# Side-chain swaps at a nanobody interface with arsenate reductase

The starting design was a 123-residue nanobody that rested all three of its complementarity-determining regions (CDRs) on arsenate reductase, covering a loop, the adjoining strand and parts of the nearby helices. All poses and binding outcomes described here came from structure prediction, and none was measured.

Target sequence: MSVSVYGIPNCDTVRKARNWLTQNNITHSFCDIRKEPLSQELLAGWLATAGSDVLLNKRSSTWRQLSPAEQQTTATADVIRLLQTYPILLKRPVLVAADSLLVGFNQQQWQQQLEVSE

Starting nanobody: EVQLVESGGGLVQPGGSLRLSCAASGFTLRYTAMSWVRQAPGKGLEWIGRIDPYGITTYNPSLESLVTISRDNSKNTLYLQMNSLRAEDTATYYCARGRAARPSYSVSDLKYWGQGTTVTVSS

Structure prediction before any mutation:
Amino acid sequence: MSVSVYGIPNCDTVRKARNWLTQNNITHSFCDIRKEPLSQELLAGWLATAGSDVLLNKRSSTWRQLSPAEQQTTATADVIRLLQTYPILLKRPVLVAADSLLVGFNQQQWQQQLEVSE
Amino acid sequence: EVQLVESGGGLVQPGGSLRLSCAASGFTLRYTAMSWVRQAPGKGLEWIGRIDPYGITTYNPSLESLVTISRDNSKNTLYLQMNSLRAEDTATYYCARGRAARPSYSVSDLKYWGQGTTVTVSS
Repeated sequence: MSVSVYGIPNCDTVRKARNWLTQNNITHSFCDIRKEPLSQELLAGWLATAGSDVLLNKRSSTWRQLSPAEQQTTATADVIRLLQTYPILLKRPVLVAADSLLVGFNQQQWQQQLEVSE
Repeated sequence: EVQLVESGGGLVQPGGSLRLSCAASGFTLRYTAMSWVRQAPGKGLEWIGRIDPYGITTYNPSLESLVTISRDNSKNTLYLQMNSLRAEDTATYYCARGRAARPSYSVSDLKYWGQGTTVTVSS
């Protein structure tokens, strides 16, 4: 079973998500998005699945400081460059599993999308 | 609660085509791999194929030329297009999903099932 969690370790939602995974005996690896660059291929897949509206953290102060043109960007390549330039703009956590992709922690959603007990 | 409801089955002549639908509720379909399975009368379950969250399809090699799996994420609905149908394709067709943390490439990997829709291929 290969589950990866992407985020920032001190973020409240990331901590809640990882605690929930541990409490439900779901082993996972953690990737700190500030320390390891996210590849174009990984981001393209996430964007194709979830869309930029879901994947972008528009509540970040970094988002509010972007130009209006940057805030209106919808082209996949441009969104990827934005997320690679400003990793803090990624909605956190992102959970990657063999058969699922989840963006942002919602306990009810994660319960329904993931099998938490055998 | 996770629910899957198949529809679109019926009587079709050999050589005909049919599209089955699977309406999903209680989860967001596009974030989870989805599968189709069938069971011919008196036979075991036969895995047809799957579509993953990235839109990549994988098929049972014996059925690959006959079927296409797709989805409409705005309707939370999975589809199975079947072409050039033969009498041996008479079966109950199910949509299903597995435990999302592990891959689902066989019937034994699937946990949530619909009630099925019956396709009869007959002259």

Residues are numbered sequentially along each chain, without an antibody numbering scheme. The target's loop residue Asp99 formed a salt bridge with the binder's Arg50 and hydrogen bonds with its Ala33, Ala100 and Ser104. In CDR1, Tyr31 paired backbone to backbone with target Leu101, while Pro53 and Tyr54 of CDR2 met the target helix bearing Gly45 and Thr49. The binder's Thr28, Thr32 and Arg97 hydrogen-bonded to target Gln113.

## CDR2 between the target's helix and loop

Swapping in P53L gave a weaker predicted binder than the starting design. The binder's Pro53 had rested against target Asp99 and Ser100, with a backbone hydrogen bond to target Thr49. The leucine candidate could not be placed reliably, but a larger side chain may have fitted poorly, and losing the proline ring may have loosened CDR2. The starting design remained the current lead.

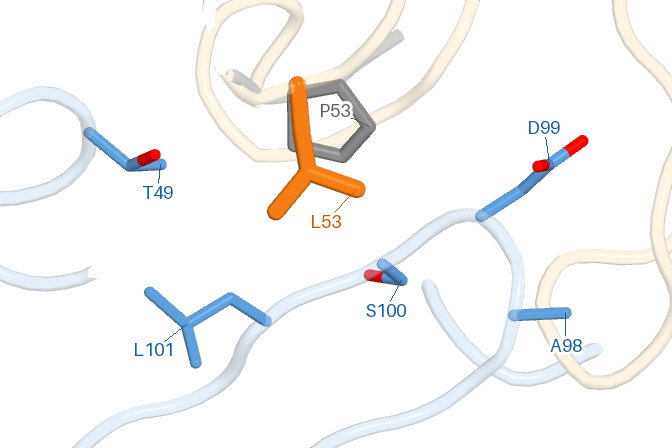
The P53L swap near target Thr49, Asp99 and Ser100, with the old side chain in gray, the new one in orange and target residues in blue. Each close-up shows one of several predicted models, with close polar atoms joined by dashes; the text counts only contacts that most of the models share.

P53N against the current lead was predicted to be far weaker. Asparagine offered hydrogen-bonding groups in place of the ring that had touched target Asp99 and Ser100, yet no dependable pose emerged. Polarity was apparently no substitute for proline's compact, constrained shape, and the swap was dropped.

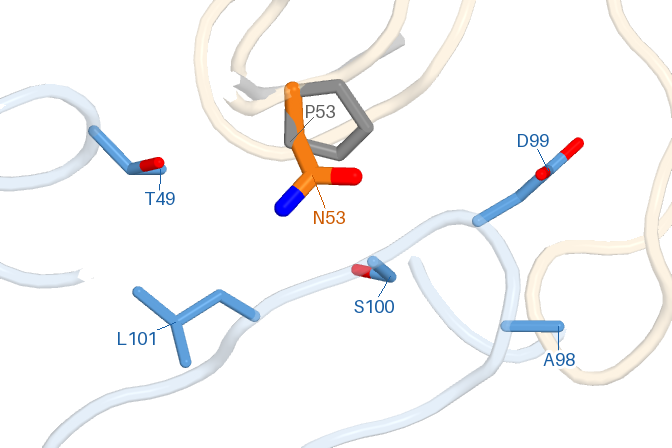
The P53N swap beside target Thr49 and residues Ala98 to Leu101.

With R50K and P53E in place, the binder underperformed the current lead by a wide predicted margin. The pair altered both the salt-bridge partner of target Asp99 and the proline lying against it. A glutamate so near that aspartate could have been repelled, but the pose was uncertain and this candidate did not separate the two effects. Neither swap was kept.

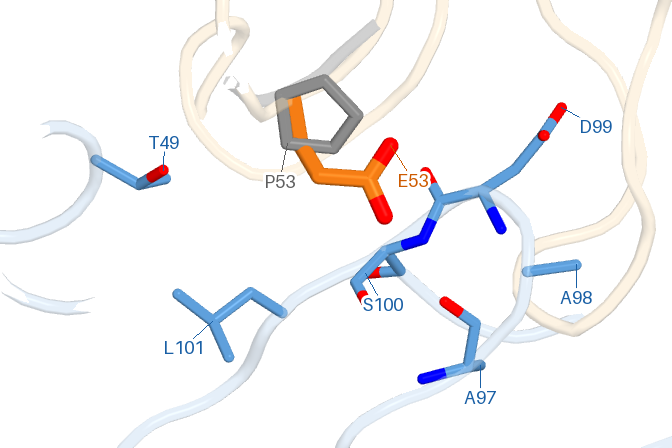
The P53E swap, laid onto the earlier design's pose, with target Thr49, Asp99 and Ser100.

## CDR3 and the surroundings of target Asp99

Carrying A101T, the binder was predicted to engage the target more readily. Its Ala101 had only grazed target Val3, Ala97, Ala98 and Leu114, whereas threonine packed against Val3. The small branched side chain probably filled space that alanine had left open on this nonpolar patch. Elsewhere, binder Arg97 lost its hydrogen bond to the backbone of target Gln112, and binder Lys111 stopped packing against target Glu115. A101T was carried forward in the current lead.

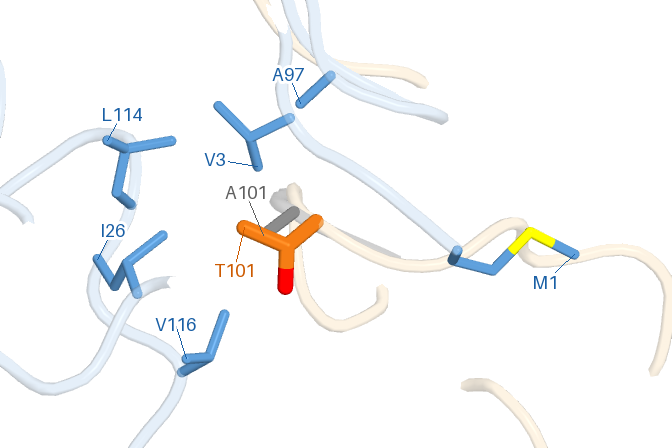
The A101T swap among target Met1, Val3, Ala97 and Leu114.

The predicted result for R97N was a large setback. The binder's Arg97 had donated a hydrogen bond to the backbone of target Gln113, and the asparagine candidate had no well-defined placement. The much shorter, neutral side chain probably could not span the same distance, so Arg97 stayed.

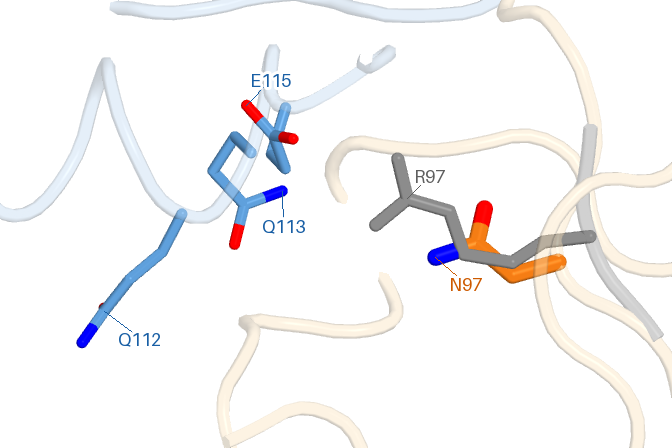
The R97N swap, overlaid on the earlier design's pose, near target Gln112, Gln113 and Glu115.

Versus the current lead, R50K alone was predicted to bind worse. Lysine preserved the salt bridge to target Asp99, although binder Tyr31 lost a backbone hydrogen bond to target Ser100. Positive charge thus seemed to be only part of the requirement. Arginine's flat guanidinium group can hold a carboxylate in a more defined geometry than lysine's amine, which may have helped seat the neighbouring loops. Arg50 was retained.

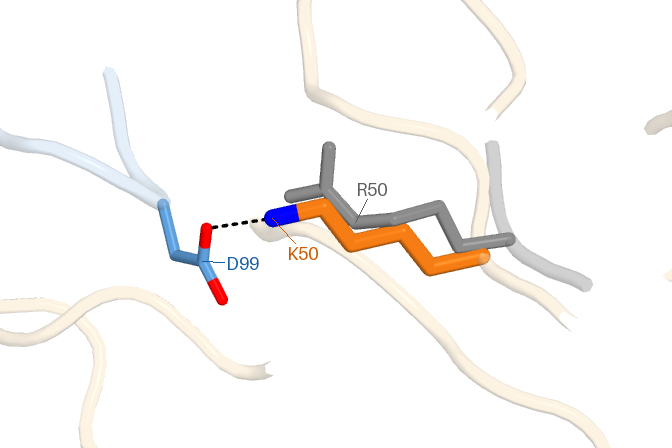
The R50K swap opposite target Asp99.

Swapping in T32W and T101A left the binder much weaker in prediction. Its Thr32 had hydrogen-bonded to target Gln113 and its Thr101 had touched target Val3, but the new contacts could not be assigned with confidence. The return to alanine undid an earlier gain, and tryptophan may also have been too bulky for position 32, though it was never examined alone. Both swaps were discarded.

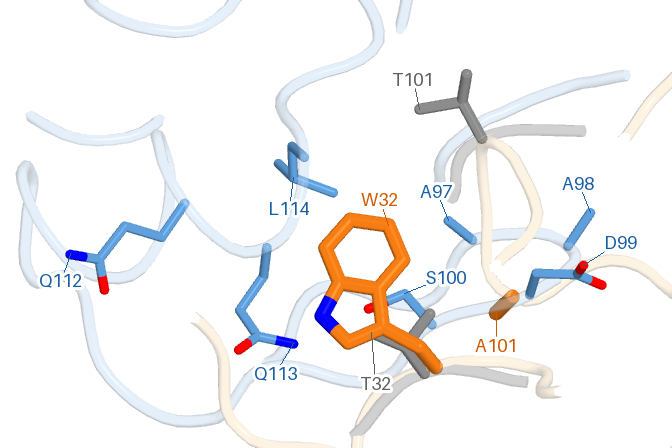
The T32W and T101A swaps, laid onto the earlier design's pose, with target Ala97, Asp99, Gln113 and Leu114.

P103D, compared with the current lead, was computed to be weaker. The binder's Pro103 had lain against target Ala98, whereas aspartate brought a negative charge close to target Asp99. Repulsion between the carboxylates, together with the lost nonpolar contact, offered a likely explanation. The proline was kept.

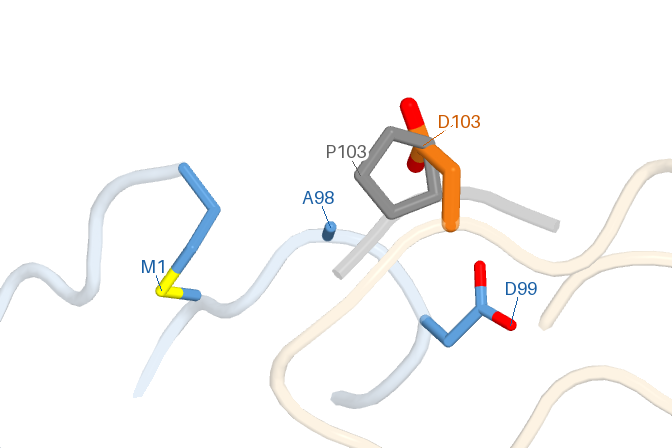
The P103D swap near target Met1, Ala98 and Asp99.

## The CDRs across the target's helices, strands and loop

With Y31W in place, the binder was predicted to outperform the current lead. Its Tyr31 had contacted target Thr49, Ala50 and Leu102. Tryptophan kept those partners and extended the packing to target Leu101, Val103 and Gln113, while preserving the backbone hydrogen bonds to Ser100 and Leu101. The broader indole ring appeared to cover the largely nonpolar surface between strand and helices more completely. Binder Ala100 also gained a backbone hydrogen bond to target Glu115. Y31W joined A101T in the current lead.

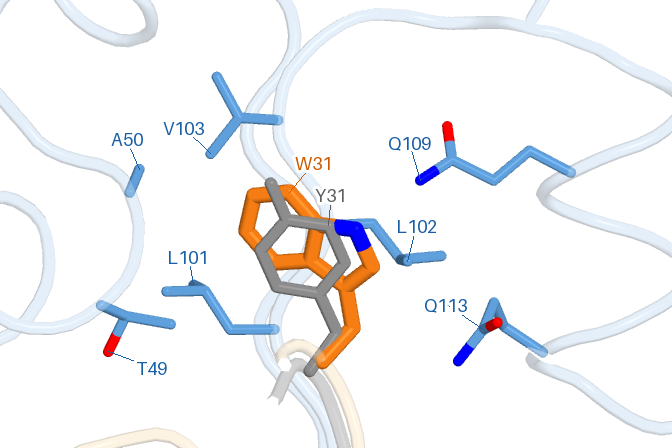
The Y31W swap among target Thr49, Ala50, Leu101, Leu102, Val103 and Gln113.

Bearing R50L, the binder was expected to engage the target far less readily. Leucine could not reproduce the salt bridge from binder Arg50 to target Asp99, and no trustworthy pose was obtained. Enclosing a carboxylate without a countercharge is generally costly, which may account for the decline. The current lead was unchanged.

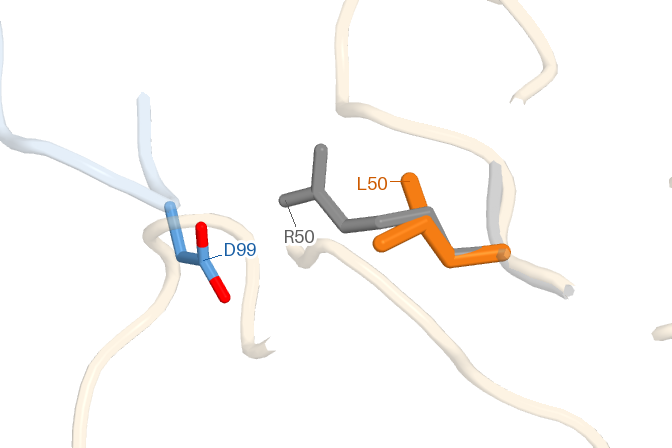
The R50L swap, overlaid on the earlier design's pose, beside target Asp99.

Y54D together with T101F amounted to a large predicted setback. In the current lead, binder Tyr54 lay against target Gly45, and binder Thr101 against target Met1 and Val3. The candidate's own arrangement was unresolved. Aspartate removed an aromatic surface and phenylalanine may have overfilled a site that suited threonine, but neither could be blamed individually. The pair was not carried forward.

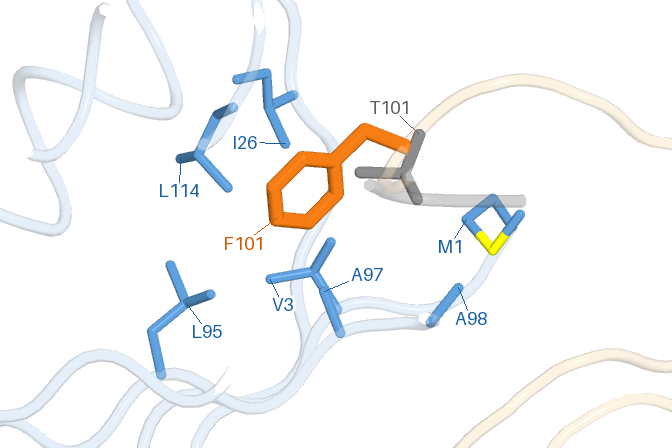
The T101F swap with target Met1, Val3, Leu95, Ala97 and Leu114.

Versus the current lead, F27I with Y54R was predicted to bind better. The binder's Phe27 had scarcely reached target Gln112 and Gln113, whereas isoleucine settled against Gln113. Binder Arg54 maintained tyrosine's contact with target Gly45, plausibly through its long side chain, and added a backbone hydrogen bond to target Thr49. That threonine also gained packing from binder Pro53 and a hydrogen bond to its backbone from binder Arg30, while binder Thr32 lost its bond to target Gln113. A closer fit around target Thr49 may have contributed, although the swaps could not be credited separately. Both entered the current lead.

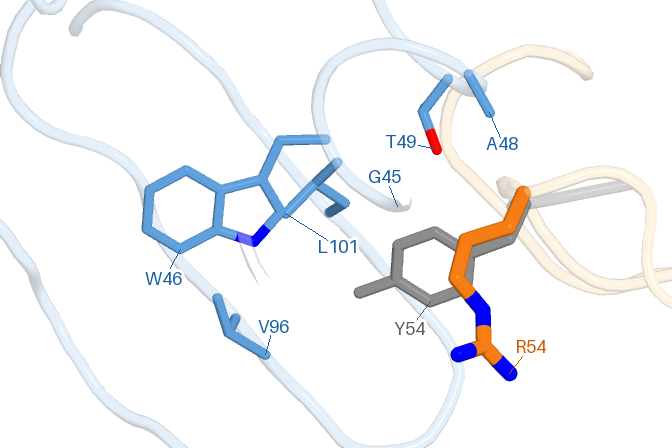
The Y54R swap alongside target Gly45, Trp46, Ala48 and Thr49.

Swapping in P53S produced a weaker predicted binder. Serine kept proline's packing and backbone hydrogen bond with target Thr49 and added another hydrogen bond to it, while binder Thr32 gained one to the backbone of target Asp99. However, position 53 no longer packed against target Asp99 or Ser100. The extra bonds apparently did not repay the loss of the ring's fit or rigidity, in keeping with the other replacements at this position. Pro53 stayed.

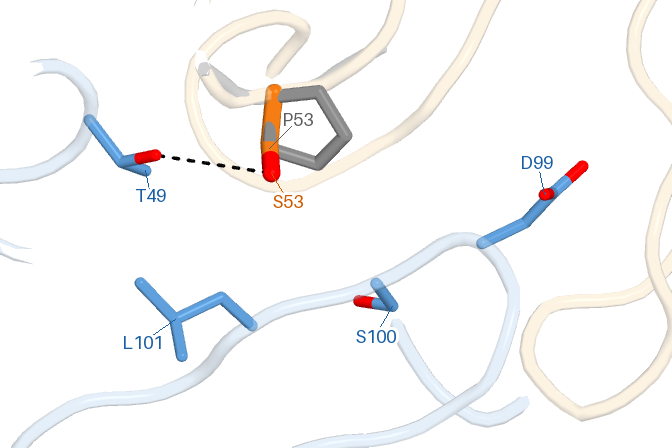
The P53S swap with target Thr49, Asp99, Ser100 and Leu101.

R50F against the current lead was modelled as far weaker. Phenylalanine had no charge with which to replace the salt bridge to target Asp99, and the complex could not be reliably positioned. As with leucine, nonpolar bulk seemed ill suited to facing this aspartate, and the swap was set aside.

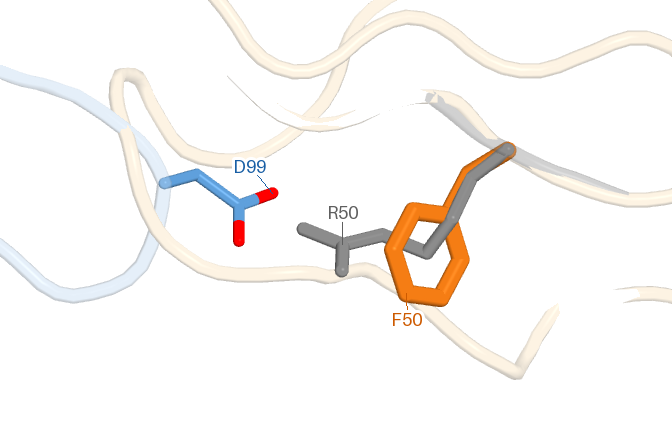
The R50F swap, laid onto the earlier design's pose, next to target Asp99.

With W31Y in place, the binder was predicted to underperform the current lead. Tyrosine retained the backbone hydrogen bonds and the packing against target Thr49 and Leu101, but gave up tryptophan's contacts with target Ala50, Leu102, Val103 and Gln113. This reversal supported the inference that the larger ring's coverage mattered, and Trp31 was kept.

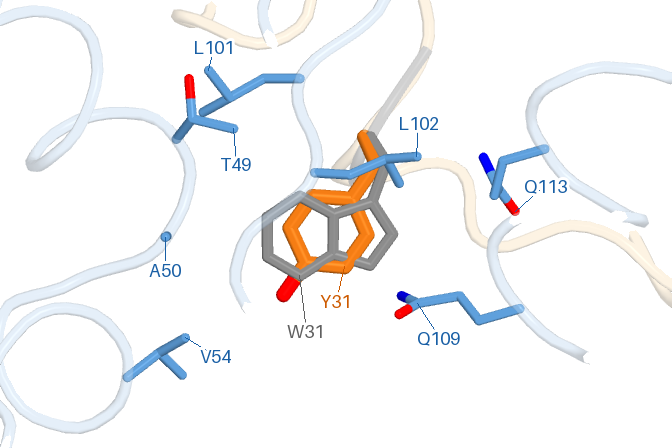
The W31Y swap among target Thr49, Ala50, Leu101, Leu102 and Gln113.

## The interface as a whole

The best design carried F27I, Y31W, Y54R and A101T. It was predicted to bind far better than the starting nanobody, and its interface was modelled with confidence.

Final nanobody: EVQLVESGGGLVQPGGSLRLSCAASGITLRWTAMSWVRQAPGKGLEWIGRIDPRGITTYNPSLESLVTISRDNSKNTLYLQMNSLRAEDTATYYCARGRATRPSYSVSDLKYWGQGTTVTVSS

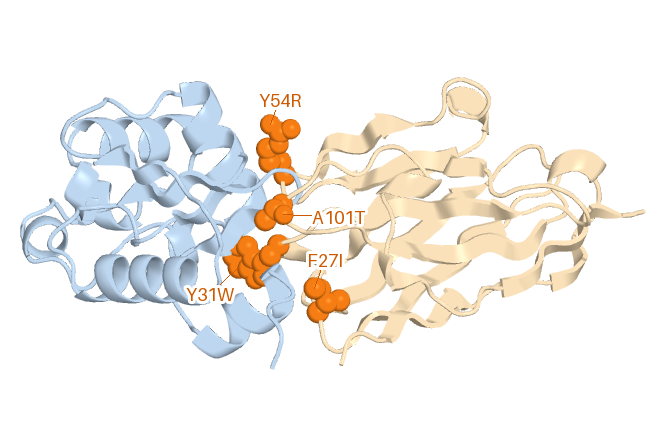
The final complex, with the target in pale blue, the binder in pale orange and the side chains that differ from the start as orange spheres.

The predictions favored a binder that surrounded target Asp99 with hydrogen bonds and met its charge with arginine at position 50. They also favored a broad aromatic tryptophan at binder position 31, proline at 53, a long arginine at 97 reaching target Gln113 and Glu115, and a small branched threonine at 101 against target Val3. The binder's Ile27 and Arg54 were supported only as a pair.

The clearest things to avoid were nonpolar side chains at binder position 50, replacement of its Pro53, shortening of its Arg97 to asparagine, and negative charge near target Asp99. Tryptophan at binder position 32, aspartate at 54 and phenylalanine at 101 appeared only in disfavored pairs, so the case against each was less certain.